# Fitting a minibinder to a HypC-family chaperone

How can a small protein cover exposed hydrophobic side chains while satisfying the charges and backbone groups among them? That was the problem posed by this site on a HypC/HybG/HupF family hydrogenase formation chaperone.

Target sequence: MCIAVPAEVVSSDGMTALVDVYGDRFRVDLTMMSEQVAPGDFLAVQARRFAVTKIAREEAEAARAFFEDIFPELAARVRGAGIEPAP

Starting 92-residue binder: SPPSFLALNPEQQKELKKLLRDLKKAVEDKDEEKAKKVLKRILRVFRKFNPENISVEQVKSFLYDIFFLPYGDDEEILAFLFNEDIWAEVLN

Modelled complex:
Amino acid sequence: MCIAVPAEVVSSDGMTALVDVYGDRFRVDLTMMSEQVAPGDFLAVQARRFAVTKIAREEAEAARAFFEDIFPELAARVRGAGIEPAP
Amino acid sequence: SPPSFLALNPEQQKELKKLLRDLKKAVEDKDEEKAKKVLKRILRVFRKFNPENISVEQVKSFLYDIFFLPYGDDEEILAFLFNEDIWAEVLN
């Protein structure tokens, strides 16, 4: 299993993407990516600034389970498609 | 690349998860001695079970990205985790 903090793409302008990480939304730089991204894709992000690579959805889901086992408080936040649930 | 994207086998995942839970408690309790011990063990897991020879800076980046999830607005917890005196001893 590959462990990375998964960032779900909300939208993209080709050079940056708005991503969602457990309900926290921020823009990341895509200029080092070798492929285009689309809403619903998961990215590995470094320093909350730079997208590194795409992550398969199954790997992103496994990573979320791994982190939620360590930080159970994250489970109350959005899972899956990047829609943040209202508590 | 390795801190943001780690390939871990089940034994490595179990050990890392336990160590991250221990680190979480040490950081929340501001327990410097426990934090140093746990950080040394985390480095050992990364270096022993990861063939890419992960650098210290990559491990720090990984811990930052993970601990930012619950503690991103808690500057004291993040400052504790990356305290220079703690890391000087961890790396010594």

All structures and changes in binding described here were computed, and none was measured. Mutations were made in the binder, each time on the best design so far, called the baseline.

## 1. A7G and L8Y

In the binder's N-terminal loop, Ala7 grazed target Met1 and Leu8 rested on target Ile3. The predicted effect of A7G with L8Y was neutral, and neither was kept. Gly7 had no stable contact, while Tyr8 still covered target Ile3, apparently doing leucine's job.

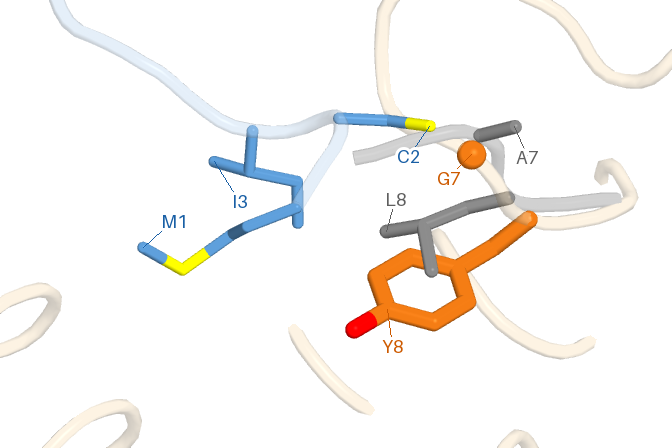
L8Y and A7G beside target Met1, Cys2 and Ile3, with old side chains gray, new ones orange and target residues blue. Throughout, dashed lines are the polar contacts of just the one model drawn; the text counts only contacts that most of the models share.

## 2. K17F and D65I

Lys17 in helix 1 lay against target Phe66 and Ile70 and formed a salt bridge with target Asp69. Asp65 in helix 3 hydrogen-bonded to the target's Ala47 backbone. Replacing both was computed to be strongly unfavorable. No reliable pose emerged, possibly because neither hydrophobic replacement could supply those polar bonds.

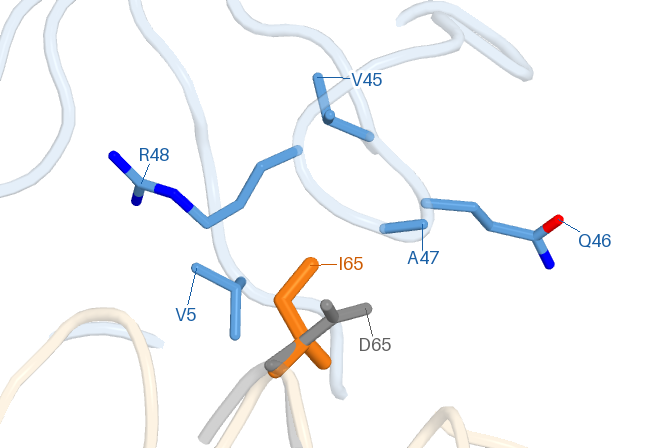
D65I laid onto the baseline pose, near target Gln46, Ala47 and Arg48.

## 3. L69Y and P70K

In helix 3, Leu69 nestled among target Val5, Tyr22 and Leu74, while Pro70 touched target Phe71 and Glu73. By the model, the double mutant was far less likely to bind. Tyr69 hydrogen-bonded to target Arg48 and Lys70 paired with target Glu73, but position 69 left target Tyr22 and Leu74. The polar gains probably could not repay the lost packing.

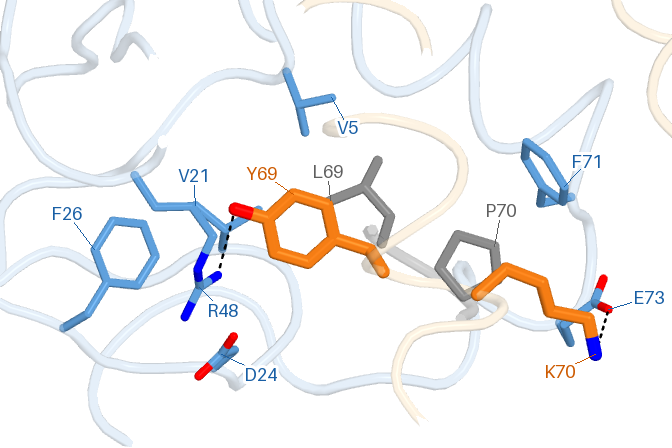
L69Y and P70K with target Val5, Val21, Arg48, Phe71 and Glu73.

## 4. L6V, L8I, D65I and P70V

Leu6 and Leu8 covered target Ile3, Asp65 bonded to target Ala47, and Pro70 met target Phe71 and Glu73. The predicted effect was strongly negative. Both loop residues left target Ile3, Ile65 traded the hydrogen bond for contact with target Val5, and Val70 retained only target Phe71. Any of these losses may have contributed.

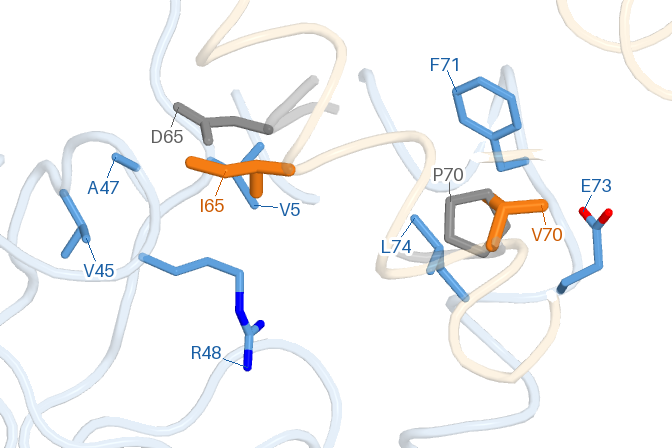
D65I and P70V near target Val5, Ala47, Phe71 and Glu73.

## 5. L69M

Leu69, seated among target Val5, Tyr22 and Leu74, was now mutated alone. L69M was computed to be favorable and entered the baseline. Methionine preserved those contacts and the backbone hydrogen bond to target Arg77, while also reaching target Val21 and Phe67. Its longer, flexible side chain probably filled this hydrophobic pocket more completely.

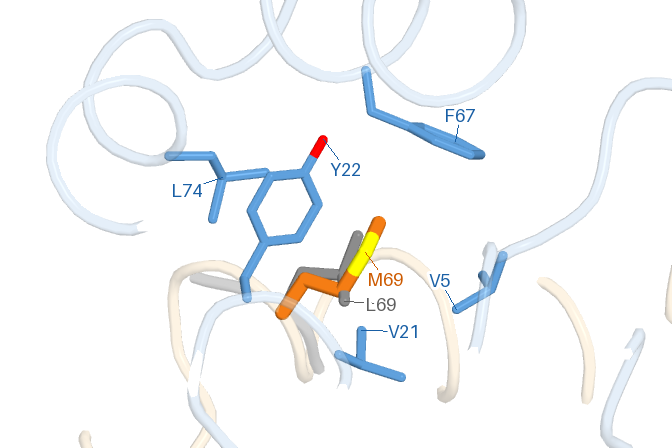
L69M among target Val5, Val21, Tyr22, Phe67 and Leu74.

## 6. R21H

Arg21 in helix 1 formed a salt bridge with target Asp69 and leaned on target Ile70. R21H left the design about as likely to bind, by the model, and was not adopted. His21 only brushed target Ile70. The bridge seemed dispensable, perhaps because binder Lys17 also paired with that aspartate.

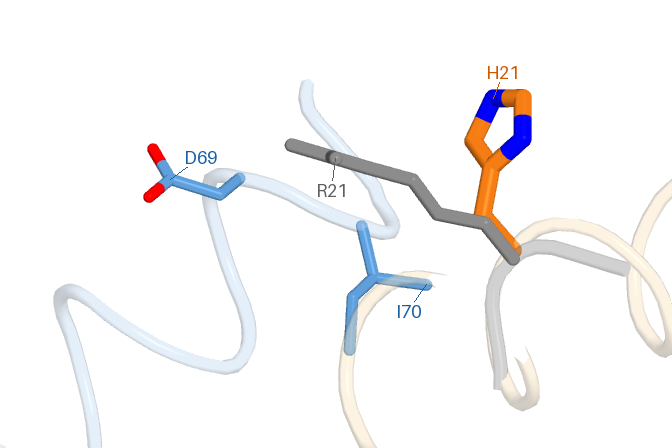
R21H beside target Asp69 and Ile70.

## 7. K24W and F67W

Binder Lys24 (helix 1) and Phe67 (helix 3) both touched target Phe71, and the lysine also bonded to the target's Ile70 backbone and Glu73. Two tryptophans here had a large negative predicted effect. Trp24 kept only target Phe71, Trp67 had no stable contact, and the binder shifted, losing its loop's backbone bonds to target Met1 and Ile3. Added bulk and lost charge were both plausible causes.

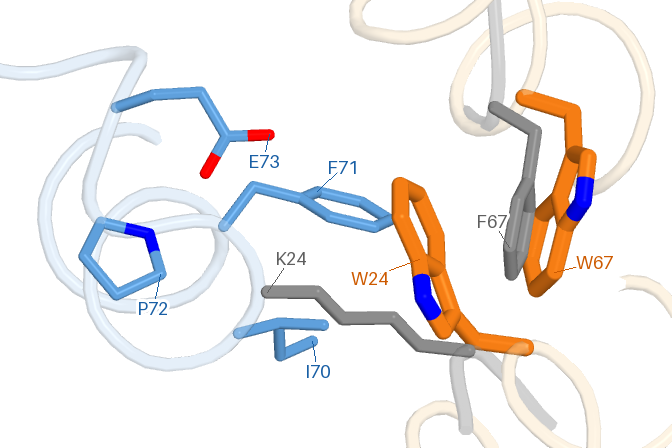
K24W and F67W near target Ile70, Phe71 and Glu73.

## 8. L8N, K17D, R21F and M69R

Leu8 contacted target Met1 and Ile3, Lys17 and Arg21 paired with target Asp69, and Met69 occupied the pocket. This combination was computed to be highly unfavorable and gave no trustworthy pose. Asp17 may have repelled target Asp69, and burying the charge of Arg69 would probably have been costly.

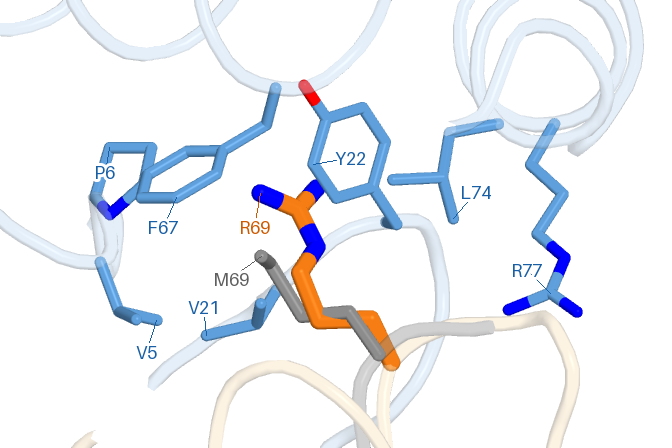
M69R laid onto the baseline pose, among target Val5, Val21, Tyr22, Phe67 and Leu74.

## 9. A7M

Loop residue Ala7 lightly touched target Met1 and Cys2. The mutation was computed to be neutral, so alanine stayed. Met7 packed against both residues, suggesting that extra contact at the target's terminus offered little.

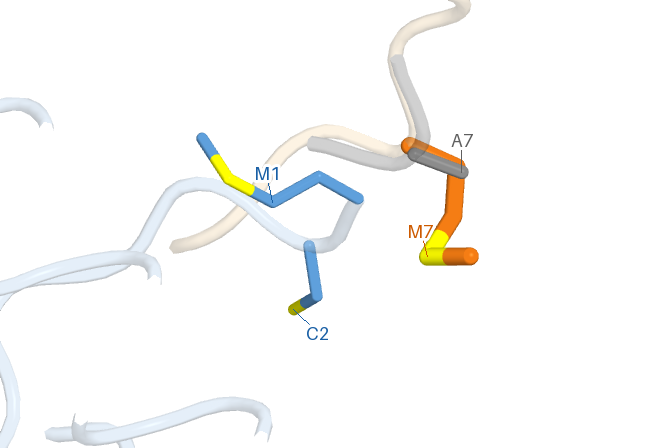
A7M beside target Met1 and Cys2.

## 10. P3H and F62Y

Pro3 in the loop skimmed target Gln46, and Phe62 in helix 3 scarcely reached target Ile3. With both mutations the design was more likely to bind, by the model, and became the baseline. His3 rested on target Val52, Tyr62 hydrogen-bonded to the target's Ile3 backbone, and Leu6 gained packing against target Ile3 and Ala4. Tyrosine's added hydroxyl may have helped, but neither mutation was tested alone.

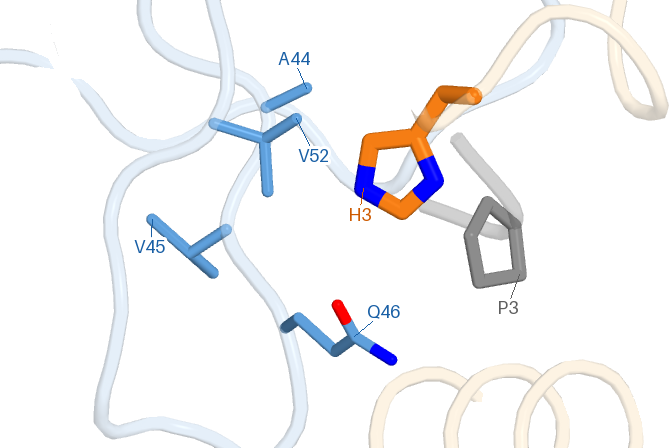
P3H near target Gln46 and Val52, with the old binder laid onto the new pose.

## 11. L6A, L20F, F68L and M69Y

Leu6 lay along target Cys2, Ile3 and Ala4, and Leu20 in helix 1 met target Phe66 and Ile70. In helix 3, Phe68 touched target Arg48 and Met69 filled the pocket. The predicted effect was sharply negative. Phe20 and Leu68 kept their partners, but the binder shifted, Ala6 lost its hold, and Tyr69 gave up target Val5, Phe67 and Leu74 while bonding to target Arg48. As in design 3, tyrosine seemed a poor fit, though its effect was not isolated.

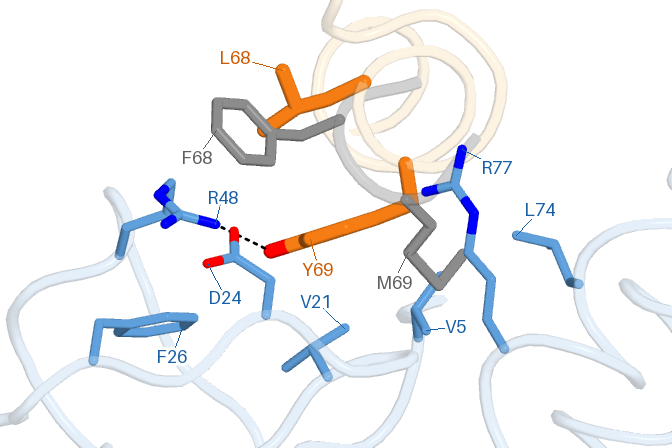
M69Y and F68L near target Val5, Val21, Arg48 and Leu74.

## 12. H3I, L6M, P70E and Y71M

His3 touched target Val52, and Leu6 lay along the target's N-terminus. Pro70 and Tyr71 in helix 3 both met target Phe71. Together the mutations were computed to be unfavorable. Ile3 and Met71 made no lasting contacts, Met6 only grazed target Met1, and Glu70 sat near target Glu73. Repulsion between these glutamates probably compounded the lost packing.

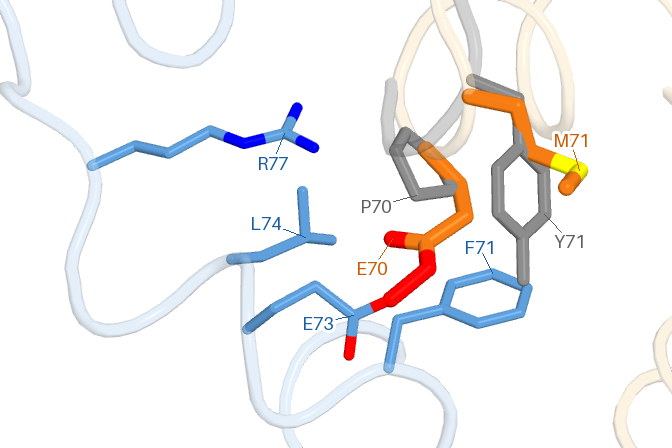
P70E and Y71M with target Phe71, Glu73, Leu74 and Arg77.

## 13. K17G, L20V, Y64F and M69F

Lys17 and Leu20 covered target Phe66 and Ile70, Tyr64 in helix 3 lay against target Arg48, and Met69 held the pocket. By the model, this design was much less likely to bind. With no dependable pose the cause remained uncertain, although glycine would remove the salt bridge to target Asp69 and could destabilize helix 1.

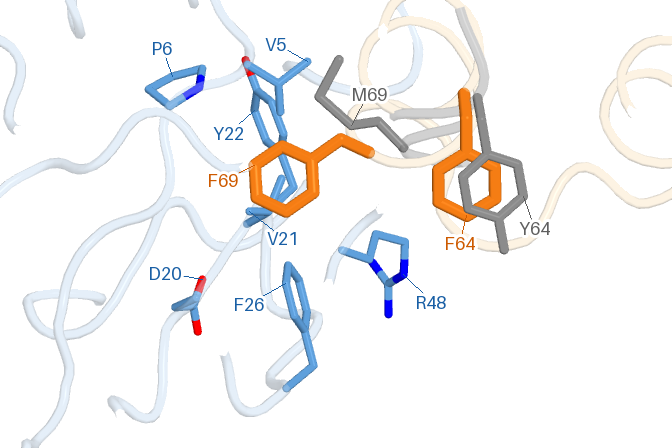
M69F and Y64F laid onto the baseline pose, near target Val5, Val21, Tyr22 and Arg48.

## 14. L8K and L20I

Leu8 shared a backbone hydrogen bond with target Met1, while Leu20 pressed on target Phe66 and Ile70. The pair was computed to be very unfavorable. In a shifted pose, Lys8 had no stable partner, Leu6 lost its hold on target Ile3 and Ala4, and Ile20 exchanged target Phe66 for Phe71. Either the new charge or isoleucine's different branching could have disturbed the fit.

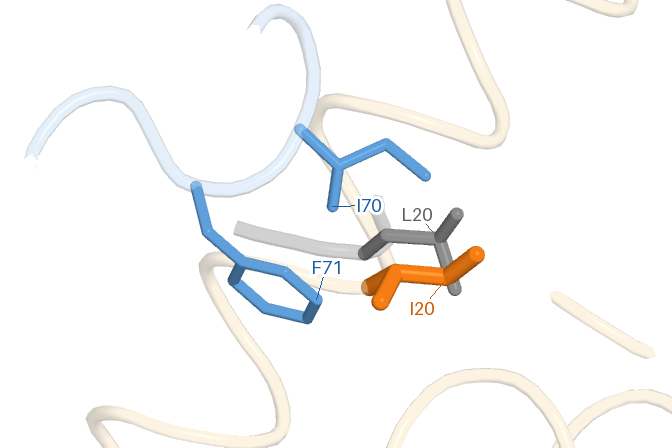
L20I near target Ile70 and Phe71, with the old binder laid onto the new pose.

## 15. P2N

Near the start of the loop, Pro2 just reached target Val52. The predicted effect of P2N was negligible, and the baseline stood. Asn2 found no regular partner and Leu6 lost its packing on target Ile3 and Ala4, suggesting that these contacts mattered little.

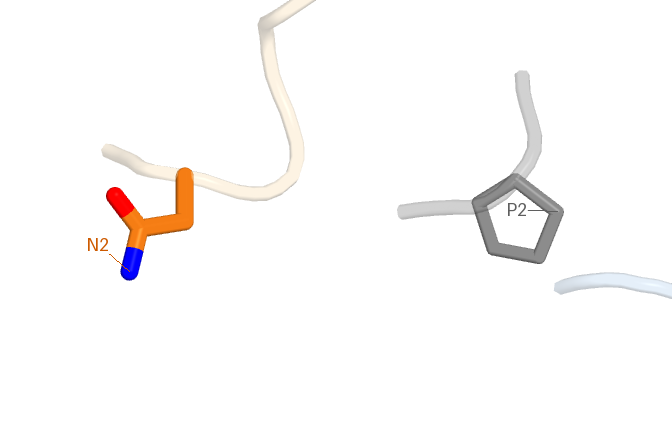
P2N with the old binder laid onto the new pose and no target residue close enough to draw.

## 16. S4G, S61I, I66V and P70A

Loop residue Ser4 had no stable partner. In helix 3, Ser61 hydrogen-bonded to the target's Ala47 backbone, Ile66 touched target Phe67 and Phe71, and Pro70 met target Phe71, Glu73 and Leu74. The predicted effect was positive, and all four mutations were kept.

Ile61 packed against target Gln46 and Ala47, Val66 retained both phenylalanines, and Ala70 kept target Phe71 and the backbone bond to target Arg77. The new packing, or alanine's greater ease in a helix, may have outweighed Leu6 losing its backbone bond to target Ile3.

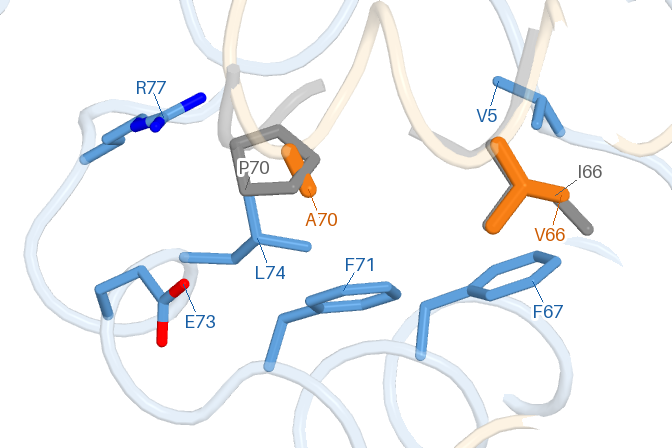
P70A and I66V near target Phe67, Phe71, Glu73 and Arg77.

## 17. L6F, K17F, D65W and V66S

Leu6 brushed target Met1 and Cys2, Lys17 and Asp65 bonded to target Asp69 and Ala47 respectively, and Val66 touched target Phe67 and Phe71. The resulting design was far less likely to bind, by the model, and had no convincing pose. It sacrificed the same polar groups as design 2, and serine probably suited the aromatic patch poorly.

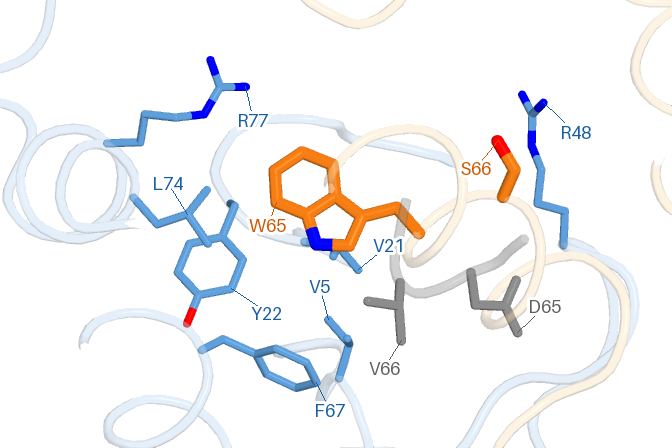
D65W and V66S near target Val5, Arg48, Phe67 and Leu74.

## What this target wants from a binder

Design 16 was the best overall and, by the model, far more likely to bind than the start. It carried P3H, S4G, S61I, F62Y, I66V, L69M and P70A, and its interface was predicted with confidence.

Final sequence: SPHGFLALNPEQQKELKKLLRDLKKAVEDKDEEKAKKVLKRILRVFRKFNPENISVEQVKIYLYDVFFMAYGDDEEILAFLFNEDIWAEVLN

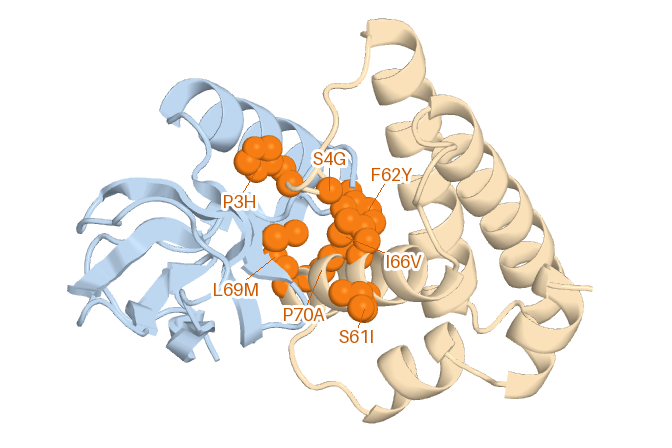
The final complex, with the target pale blue, the binder pale orange and side chains that differ from the start as orange spheres.

The predictions favored methionine at binder position 69, in the pocket formed by target Val5, Val21, Tyr22, Phe67 and Leu74. This was the only gain traced to a single mutation. Nearby they favored, in combination, compact hydrophobic residues at 66 and 70 against target Phe71, isoleucine at 61, and side chains that hydrogen-bond to the target's backbone, as Tyr62 and Asp65 did. On helix 1 they favored keeping Leu20 against target Phe66 and Ile70, flanked by Lys17 and Lys24 paired with target Asp69 and Glu73. Binder positions 2, 7 and 21 tolerated the single mutations tried.

The predictions disfavored designs with aromatic or charged residues at binder position 69, charges at 70, tryptophans at 24 and 67, or replacements for Lys17, Leu20 or Asp65. Each of these came with other mutations, so the individual penalties remained uncertain.